The target was a phasin family protein from Acetobacteraceae, with the sequence: MSDRFGFKPDMDVFKMLSDFKMPSIPAMPDMEALAAAQRKNIEAFSAANRVALEGAQAVARRHMEILQQSVAEMTEAMKALSATDAPQDKAAKQAELAKSTYEKAVANLQELAELIQRSNSEALGLLNKRFAEAMDEVKGLVGKQAK

The starting design was a 64-residue minibinder: SILAAFRSMLSMLRAMLRSAEEHLRENGPSMDPFARLYLRGFIRDLRRNIRETERQIRELERAA

In silico complex, binder last:
Amino acid sequence: MSDRFGFKPDMDVFKMLSDFKMPSIPAMPDMEALAAAQRKNIEAFSAANRVALEGAQAVARRHMEILQQSVAEMTEAMKALSATDAPQDKAAKQAELAKSTYEKAVANLQELAELIQRSNSEALGLLNKRFAEAMDEVKGLVGKQAK
Amino acid sequence: SILAAFRSMLSMLRAMLRSAEEHLRENGPSMDPFARLYLRGFIRDLRRNIRETERQIRELERAA
């Protein structure tokens, strides 16, 4: 995914994390398990960040599509209204246009809210899932080292 | 160690938060309003995860 979609990490998270390393004591039986867990953390957090960026971009894209389609629909409705000759027919069509425009606006806002909610749930779900997995892995490491 | 693993998670969560907050600061005024609302929600939830991680670290430090 591209940085031009409105999210740029200020720093290279992986570069920062590589400067913060595990204790330098070598050759412990659980160091491989700790390193594997750290790689899973980096992967999960990177994936969540990517999903969050894609979610924000999808919301913005859908909003712009809705605006463009709304303008096109209003343009066609105004053309149809201009072609209507009878004054009483024009008034009725104007009232229906106002009602339809309002109903479409409400539906569009509901769609955007649902997209935001689903996208946030997806991104945060990756973080929460990895946190739960990491807790289980830590419990396993303590059990092996303590016993 | 367990403490080192939680400190690593905290560091990564903080880096994600800083990146999201900076993006909102730099681009927020020009962002689509609904995308901005999405980003603010993400930041709020990151802050919650950080507080929970800090709580776990304090518990581990007390047990040590």

The site lay mainly on the target's helices and offered a largely nonpolar surface interrupted by polar side chains. The binder's first helix lay against target F45, L127, F131 and M135. Its second helix covered the small target residues A52, G55 and A56 and the larger L109, L112, I116 and L124, with S119 and N120 close by. In the connecting loop, binder D32 formed a hydrogen bond to target H63. All structures and binding outcomes described here were predicted by computation, and none came from an experiment. Each variant was made from the best design so far, called the template, and compared with it.

The double change S30->R/Y38->H was predicted to improve binding and became the template. Binder position 30 had no stable contact with the target as either residue. In the second helix, Y38 had lain across target A52, G55, A56 and I116 and donated a hydrogen bond to the backbone of A52. The smaller histidine kept those neighbors and instead formed hydrogen bonds with target S119 and N120. A ring with polar nitrogens plausibly suited this partly polar surface, but the whole binder also shifted, and the two changes were not tested separately.

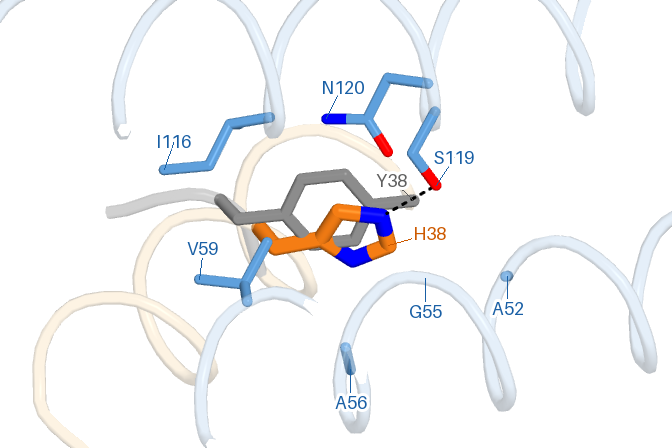
Binder Y38->H near target A52, A56, I116, S119 and N120, with the old side chain in gray, the new one in orange and target residues in blue. Here and below, any dashes link polar atoms that lie close in one sampled model; a bond that most other predictions lack is treated as absent in the text.

N49->E, further along the binder's second helix, was expected to help and was carried forward. The asparagine had only grazed target L124, L127 and N128, whereas the glutamate rested against L124. Its extra methylene group may have supplied the reach, since no salt bridge appeared to account for the gain.

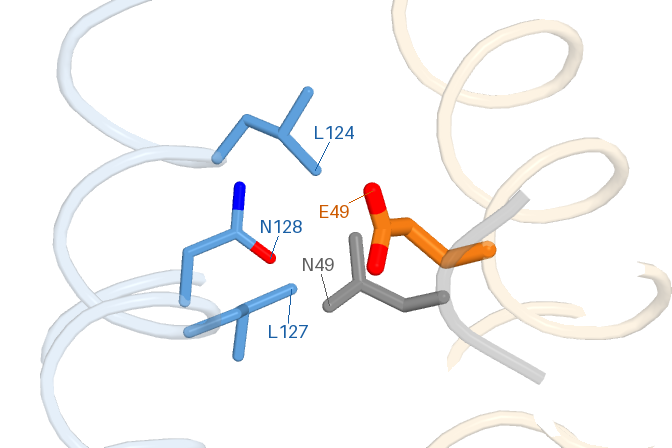
Binder N49->E beside target L124, L127 and N128.

S8->Q scored below the template and was discarded. At the edge of the binder's first helix, the serine had brushed target F20, Q38 and N41, and the glutamine made similarly faint contact with Q38 and N41. The longer side chain found no hydrogen-bond partner, but these small differences did not explain the decline.

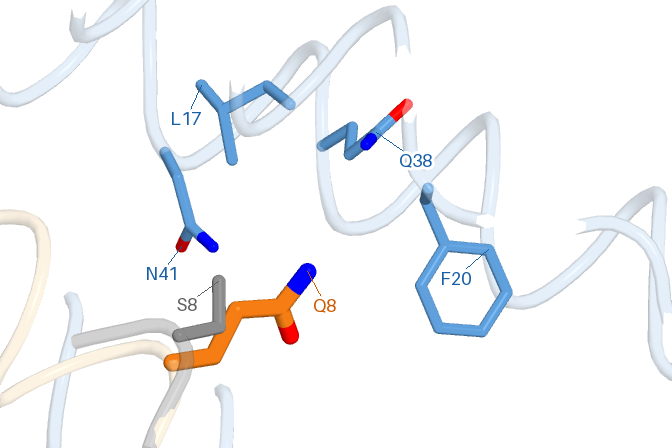
Binder S8->Q near target F20, Q38 and N41.

M9->H/G41->N was predicted to stabilize the complex, and both changes entered the template. In the first helix, binder M9 had touched target F45 and F131. Histidine gave up F45, stayed against F131 and added a hydrogen bond to target N128, pairing its ring with an aromatic neighbor and a polar one. Binder N41 only skimmed target I116 and N120, although replacing glycine can steady a helix. The binder shifted again, bringing its A15 onto target F45 and drawing its E49 away from target L124, so the gain could not be assigned to any one contact.

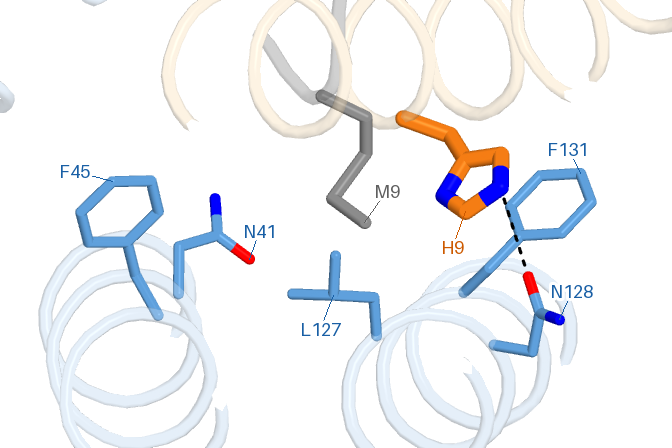
Binder M9->H among target F45, L127, N128 and F131.

The variant M16->F/H38->Q was predicted to impair binding and was not kept. Binder F16 met the same target residues as the methionine had, namely F45, A48, N49 and L127. Binder Q38 preserved the hydrogen bonds to target S119 and N120 and added one to the backbone of A56, but it left A52 and G55, and binder F42 also lost A52. Either the rigid phenylalanine or the flexible glutamine might have fitted less well. Retaining the hydrogen bonds was evidently no guarantee of an equally good design.

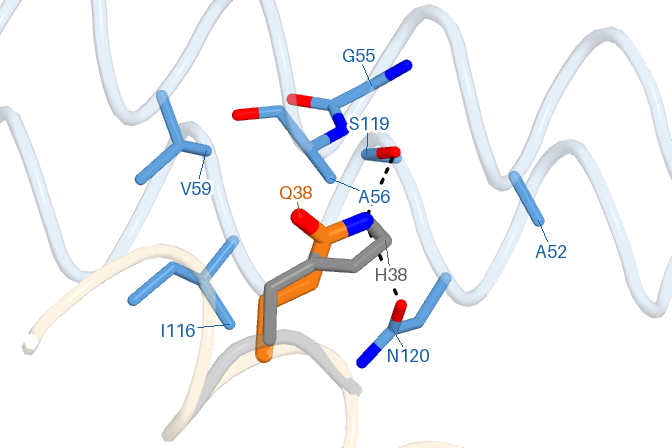
Binder H38->Q near target A52, G55, A56, S119 and N120.

H9->F/D32->S was predicted to diminish binding sharply, and the template stood. The variant could not be placed reliably on the target, so its contacts were unknown. Phenylalanine could not form the hydrogen bond that binder H9 had made to target N128, and serine lacked the charge and reach with which binder D32 had engaged target H63. Either loss, or both, could have been responsible.

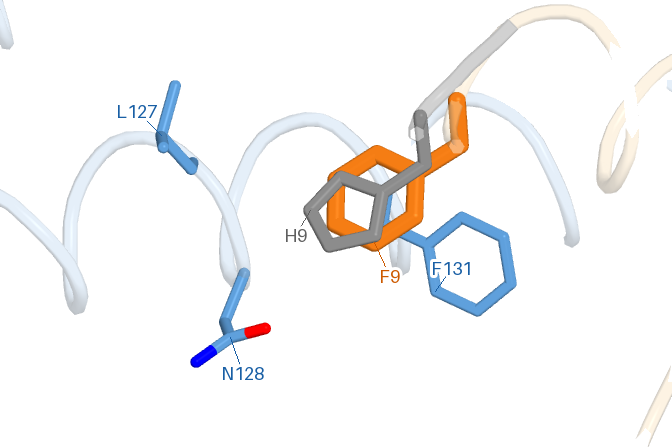
Binder H9->F beside target L127, N128 and F131.

A15->V/A35->K scored far below the template and was also rejected, with no dependable model of the bound state. Both binder alanines had lain directly against the target, A15 on F45 and A35 on A56. Such close approaches may have left little room for a branched valine, which is also less favorable in a helix, or for a long, charged lysine. The pair did not reveal which was more disruptive.

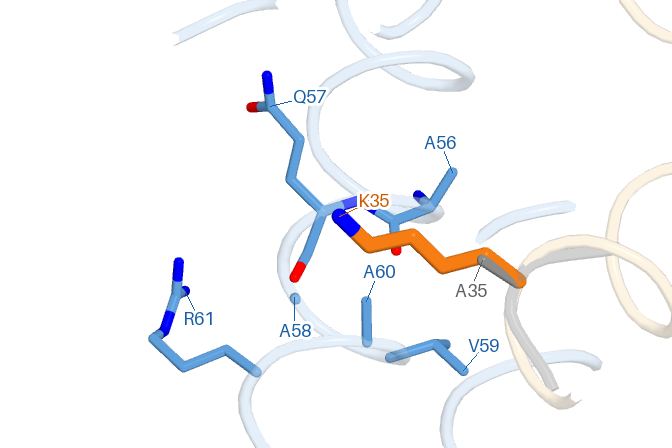
Binder A35->K, overlaid on the template's pose, near target A56, V59 and A60.

R18->F/L39->I left predicted binding about the same and was not adopted. In the binder's first helix, R18 had formed a salt bridge with target D19, whereas phenylalanine lay against target D12, V13 and M16. Binder I39 gained a contact with target A56 that the leucine had lacked. The salt bridge therefore seemed dispensable, at least when new nonpolar contacts accompanied its loss.

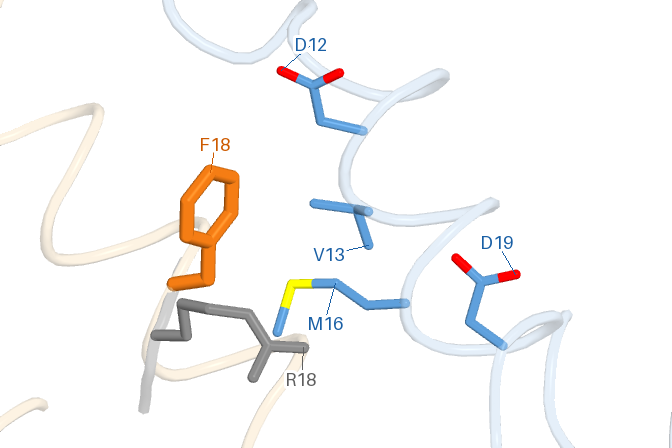
Binder R18->F near target D12, V13, M16 and D19.

With F6->Y, the design scored level with the template, which was retained. Both aromatic rings sat against target F131 and M135 near the start of the binder's first helix. The added hydroxyl formed no hydrogen bond to the target, suggesting that the ring supplied what this nonpolar patch needed.

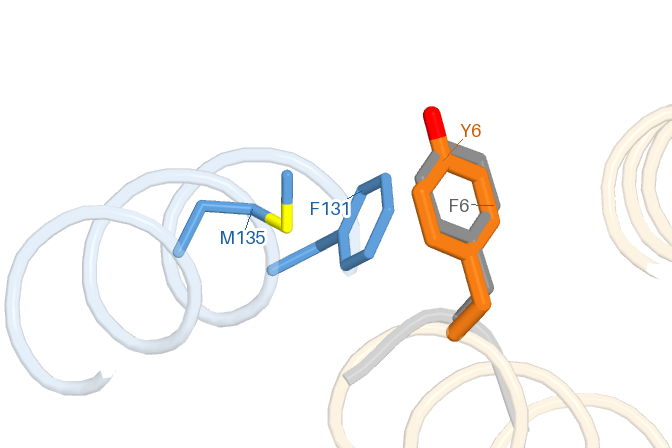
Binder F6->Y against target F131 and M135.

A20->Q/D45->M was predicted to boost binding and became the new template. Binder A20 had made no lasting contact, but glutamine reached from the first helix to form a hydrogen bond with target N49. In the second helix, D45 had placed a charged group near the nonpolar target L124. Methionine kept that contact without the charge and extended to target N120. Binder N41 also gained a hydrogen bond to N120, and binder E49 returned to L124, although binder L46 left it. Both changes made chemical sense, but their separate contributions remained unknown.

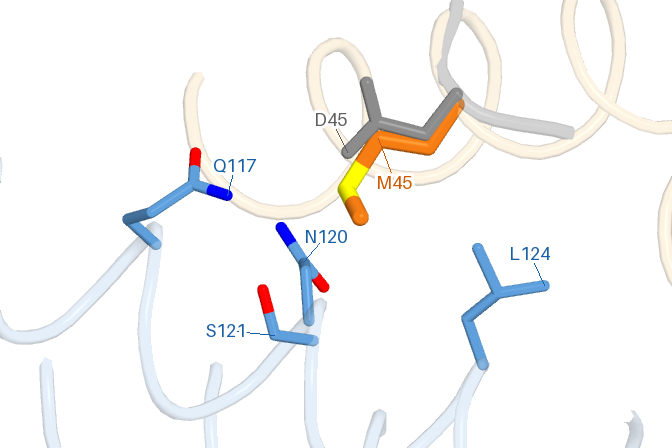
Binder D45->M near target Q117, N120, S121 and L124.

P33->K/F34->W was expected neither to help nor to hurt, and it was set aside. At the start of the binder's second helix, P33 had been in marginal contact with target H63, and lysine made no persistent contact. Tryptophan at position 34 kept the phenylalanine's contacts with target H63, L109 and L112 and also reached I116. The patch apparently accepted a larger ring without rewarding it.

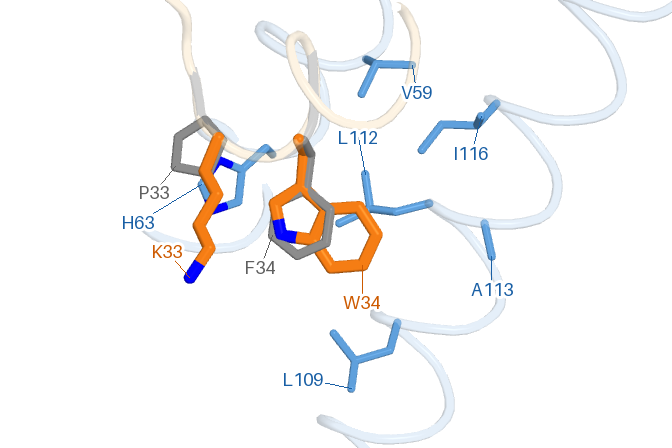
Binder P33->K/F34->W near target H63, L109, L112 and I116.

M12->I/H38->N made no clear difference to predicted binding, so the template was unchanged. Binder M12 had spanned target F20, N41 and L127, of which the shorter isoleucine reached only N41. Binder N38 still touched target A56 and I116 and kept the backbone hydrogen bond to N120, but it lost A52, G55 and the side-chain hydrogen bonds. The contacts did not explain why so much loss was tolerated. They did caution against treating the histidine's hydrogen bonds as essential, or blaming the earlier glutamine variant simply on its departure from A52 and G55.

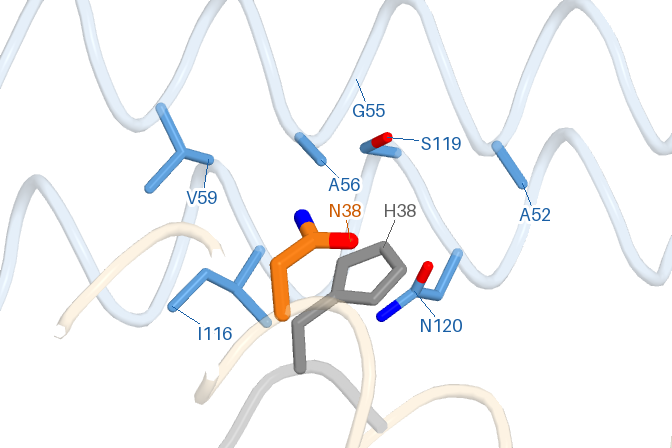
Binder H38->N near target A56, I116, S119 and N120.

A15->M/D32->E scored about the same as the template and was not carried forward. Binder M15 kept target F45 and reached target M16 and F20, while binder M12 lost F20. Position 15 could thus accommodate a larger, flexible side chain, so size alone was an unlikely explanation for any harm from valine there. In the loop, binder E32 reproduced the aspartate's contact with target A60 and its hydrogen bond to H63, suggesting that either carboxylate could serve.

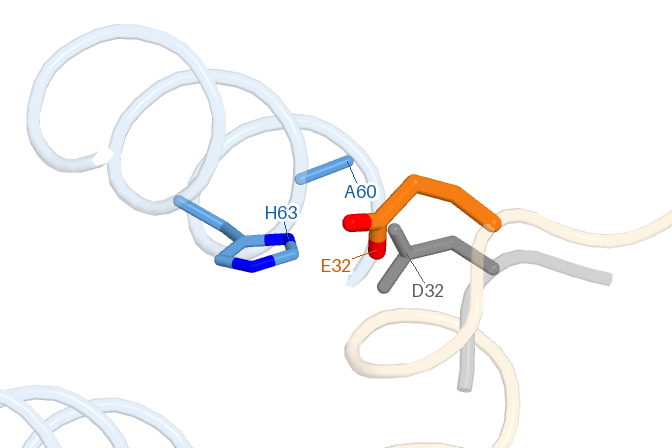
Binder D32->E beside target A60 and H63.

L13->W/D32->S was predicted to destabilize the complex severely and was dropped. Binder L13 had hardly reached target L124 and L127, whereas tryptophan pressed against both and against N128. Binder H9 lost its hydrogen bond to that same N128, and binder I2 and A4 lost target V138 and I25, as though the bulky ring had displaced the first helix. Binder S32 lost H63 and only brushed A60. Both variants containing this serine had now fared much worse, which implicated the loss of the carboxylate, although each carried another plausible cause.

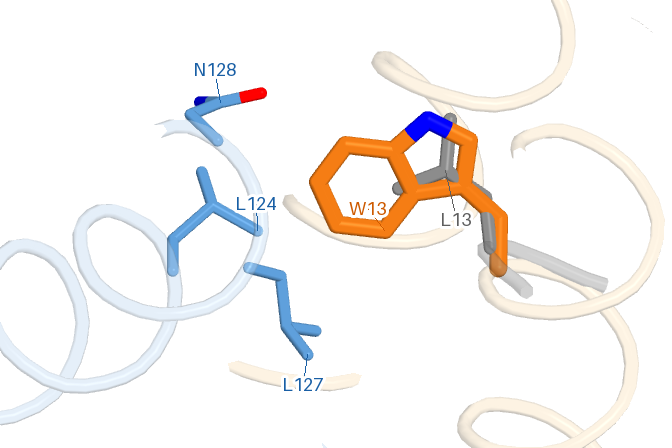
Binder L13->W against target L124, L127 and N128.

The single change F42->K was expected to hurt binding greatly and was not retained. From the middle of the second helix, binder F42 had filled a mostly nonpolar space bounded by target A52, N120, A123 and L124. No reliable bound arrangement emerged with lysine. The likely reason was that it removed a broad hydrophobic surface and introduced a charge that would be costly to bury. Here the effect could be attributed to one position.

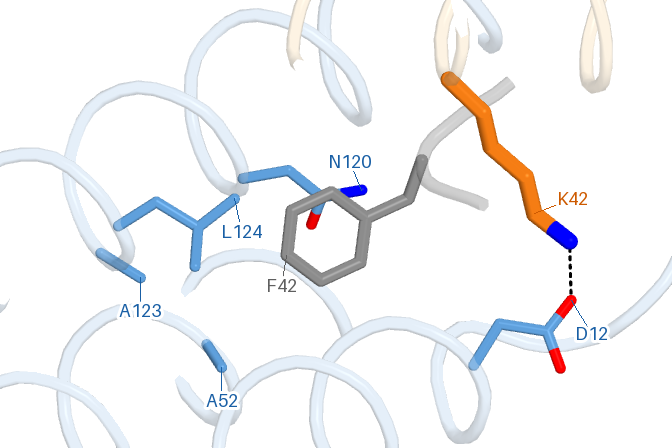
Binder F42->K near target A52, N120, A123 and L124.

A4->S/L37->I had little effect on predicted binding, and the template remained. Near the binder's N terminus, A4 had touched I25 in a target loop, whereas serine made only glancing contact with target V138. Binder I37 met target I116 just as the leucine had. The loop contact appeared to matter little, and either aliphatic isomer seemed adequate at position 37.

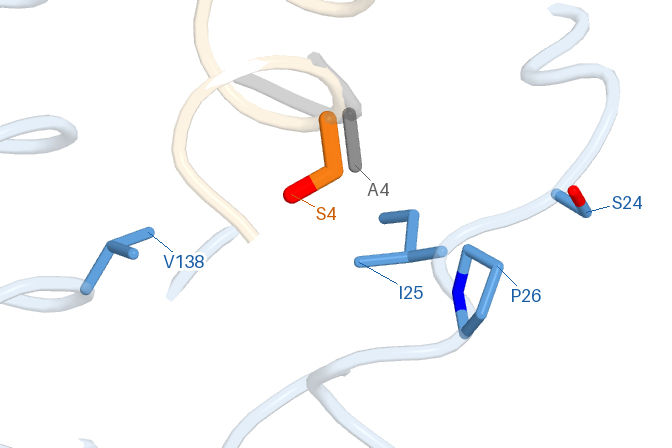
Binder A4->S near target I25, P26 and V138.

S8->N/Q20->M scored on a par with the template and did not replace it. Binder N8 turned the serine's faint contact with target N41 into a hydrogen bond. Binder M20 gave up the glutamine's hydrogen bond to target N49 and lay against target A52 and L53 instead. Contacts along the first helix also rearranged, with binder M12 moving from target L127 to F45 and R130. Gains and losses may have offset each other, or each may have been small.

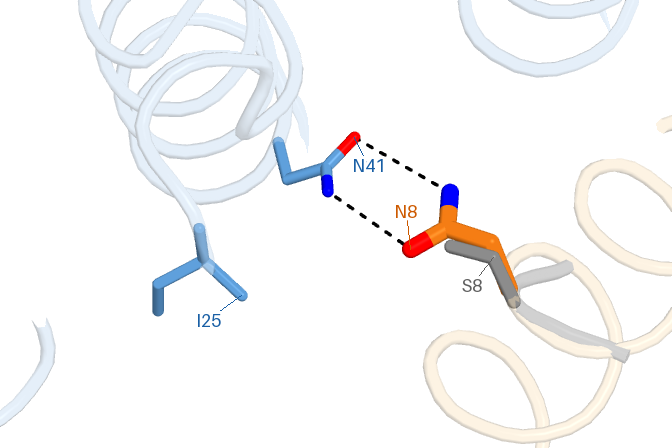
Binder S8->N near target I25 and N41.

The best design carried M9->H/A20->Q/S30->R/Y38->H/G41->N/D45->M/N49->E. It scored far above the starting design, and its interface was modelled with confidence. Its sequence was: SILAAFRSHLSMLRAMLRSQEEHLRENGPRMDPFARLHLRNFIRMLRREIRETERQIRELERAA

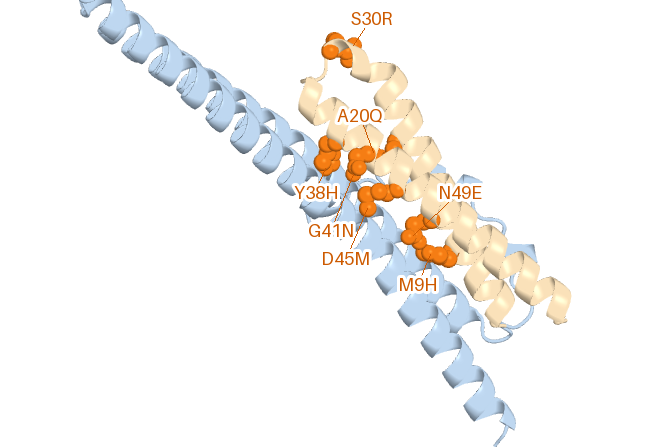
The final complex, with the target in pale blue, the binder in pale orange and the side chains that differ from the starting design as orange spheres.

For this target, the predictions favored a nonpolar contact surface spread over both binder helices, with polar groups placed where the target offered partners. The clearest preference was for phenylalanine over lysine at binder position 42, between target A52 and L124. Aromatic residues served at binder position 6, against target F131 and M135, and at position 34, against target L109 and L112, although enlarging them brought no benefit. Methionine at binder position 16 covered target F45 and L127, while M45 and E49 of the binder lay over target L124.

Among the polar positions, the predictions favored aspartate or glutamate at binder position 32 for target H63, histidine at 9 for target N128 and F131, and histidine or asparagine at 38 near target I116 and N120. Binder N41 added a hydrogen bond to target N120, and position 20 accepted glutamine or methionine. The changes to avoid were lysine at binder position 42 and, less strongly, glutamine at 8. Serine at 32, phenylalanine at 9, tryptophan at 13, valine at 15, lysine at 35, phenylalanine at 16 and glutamine at 38 all belonged to poorer variants and warranted caution, though none was tested alone.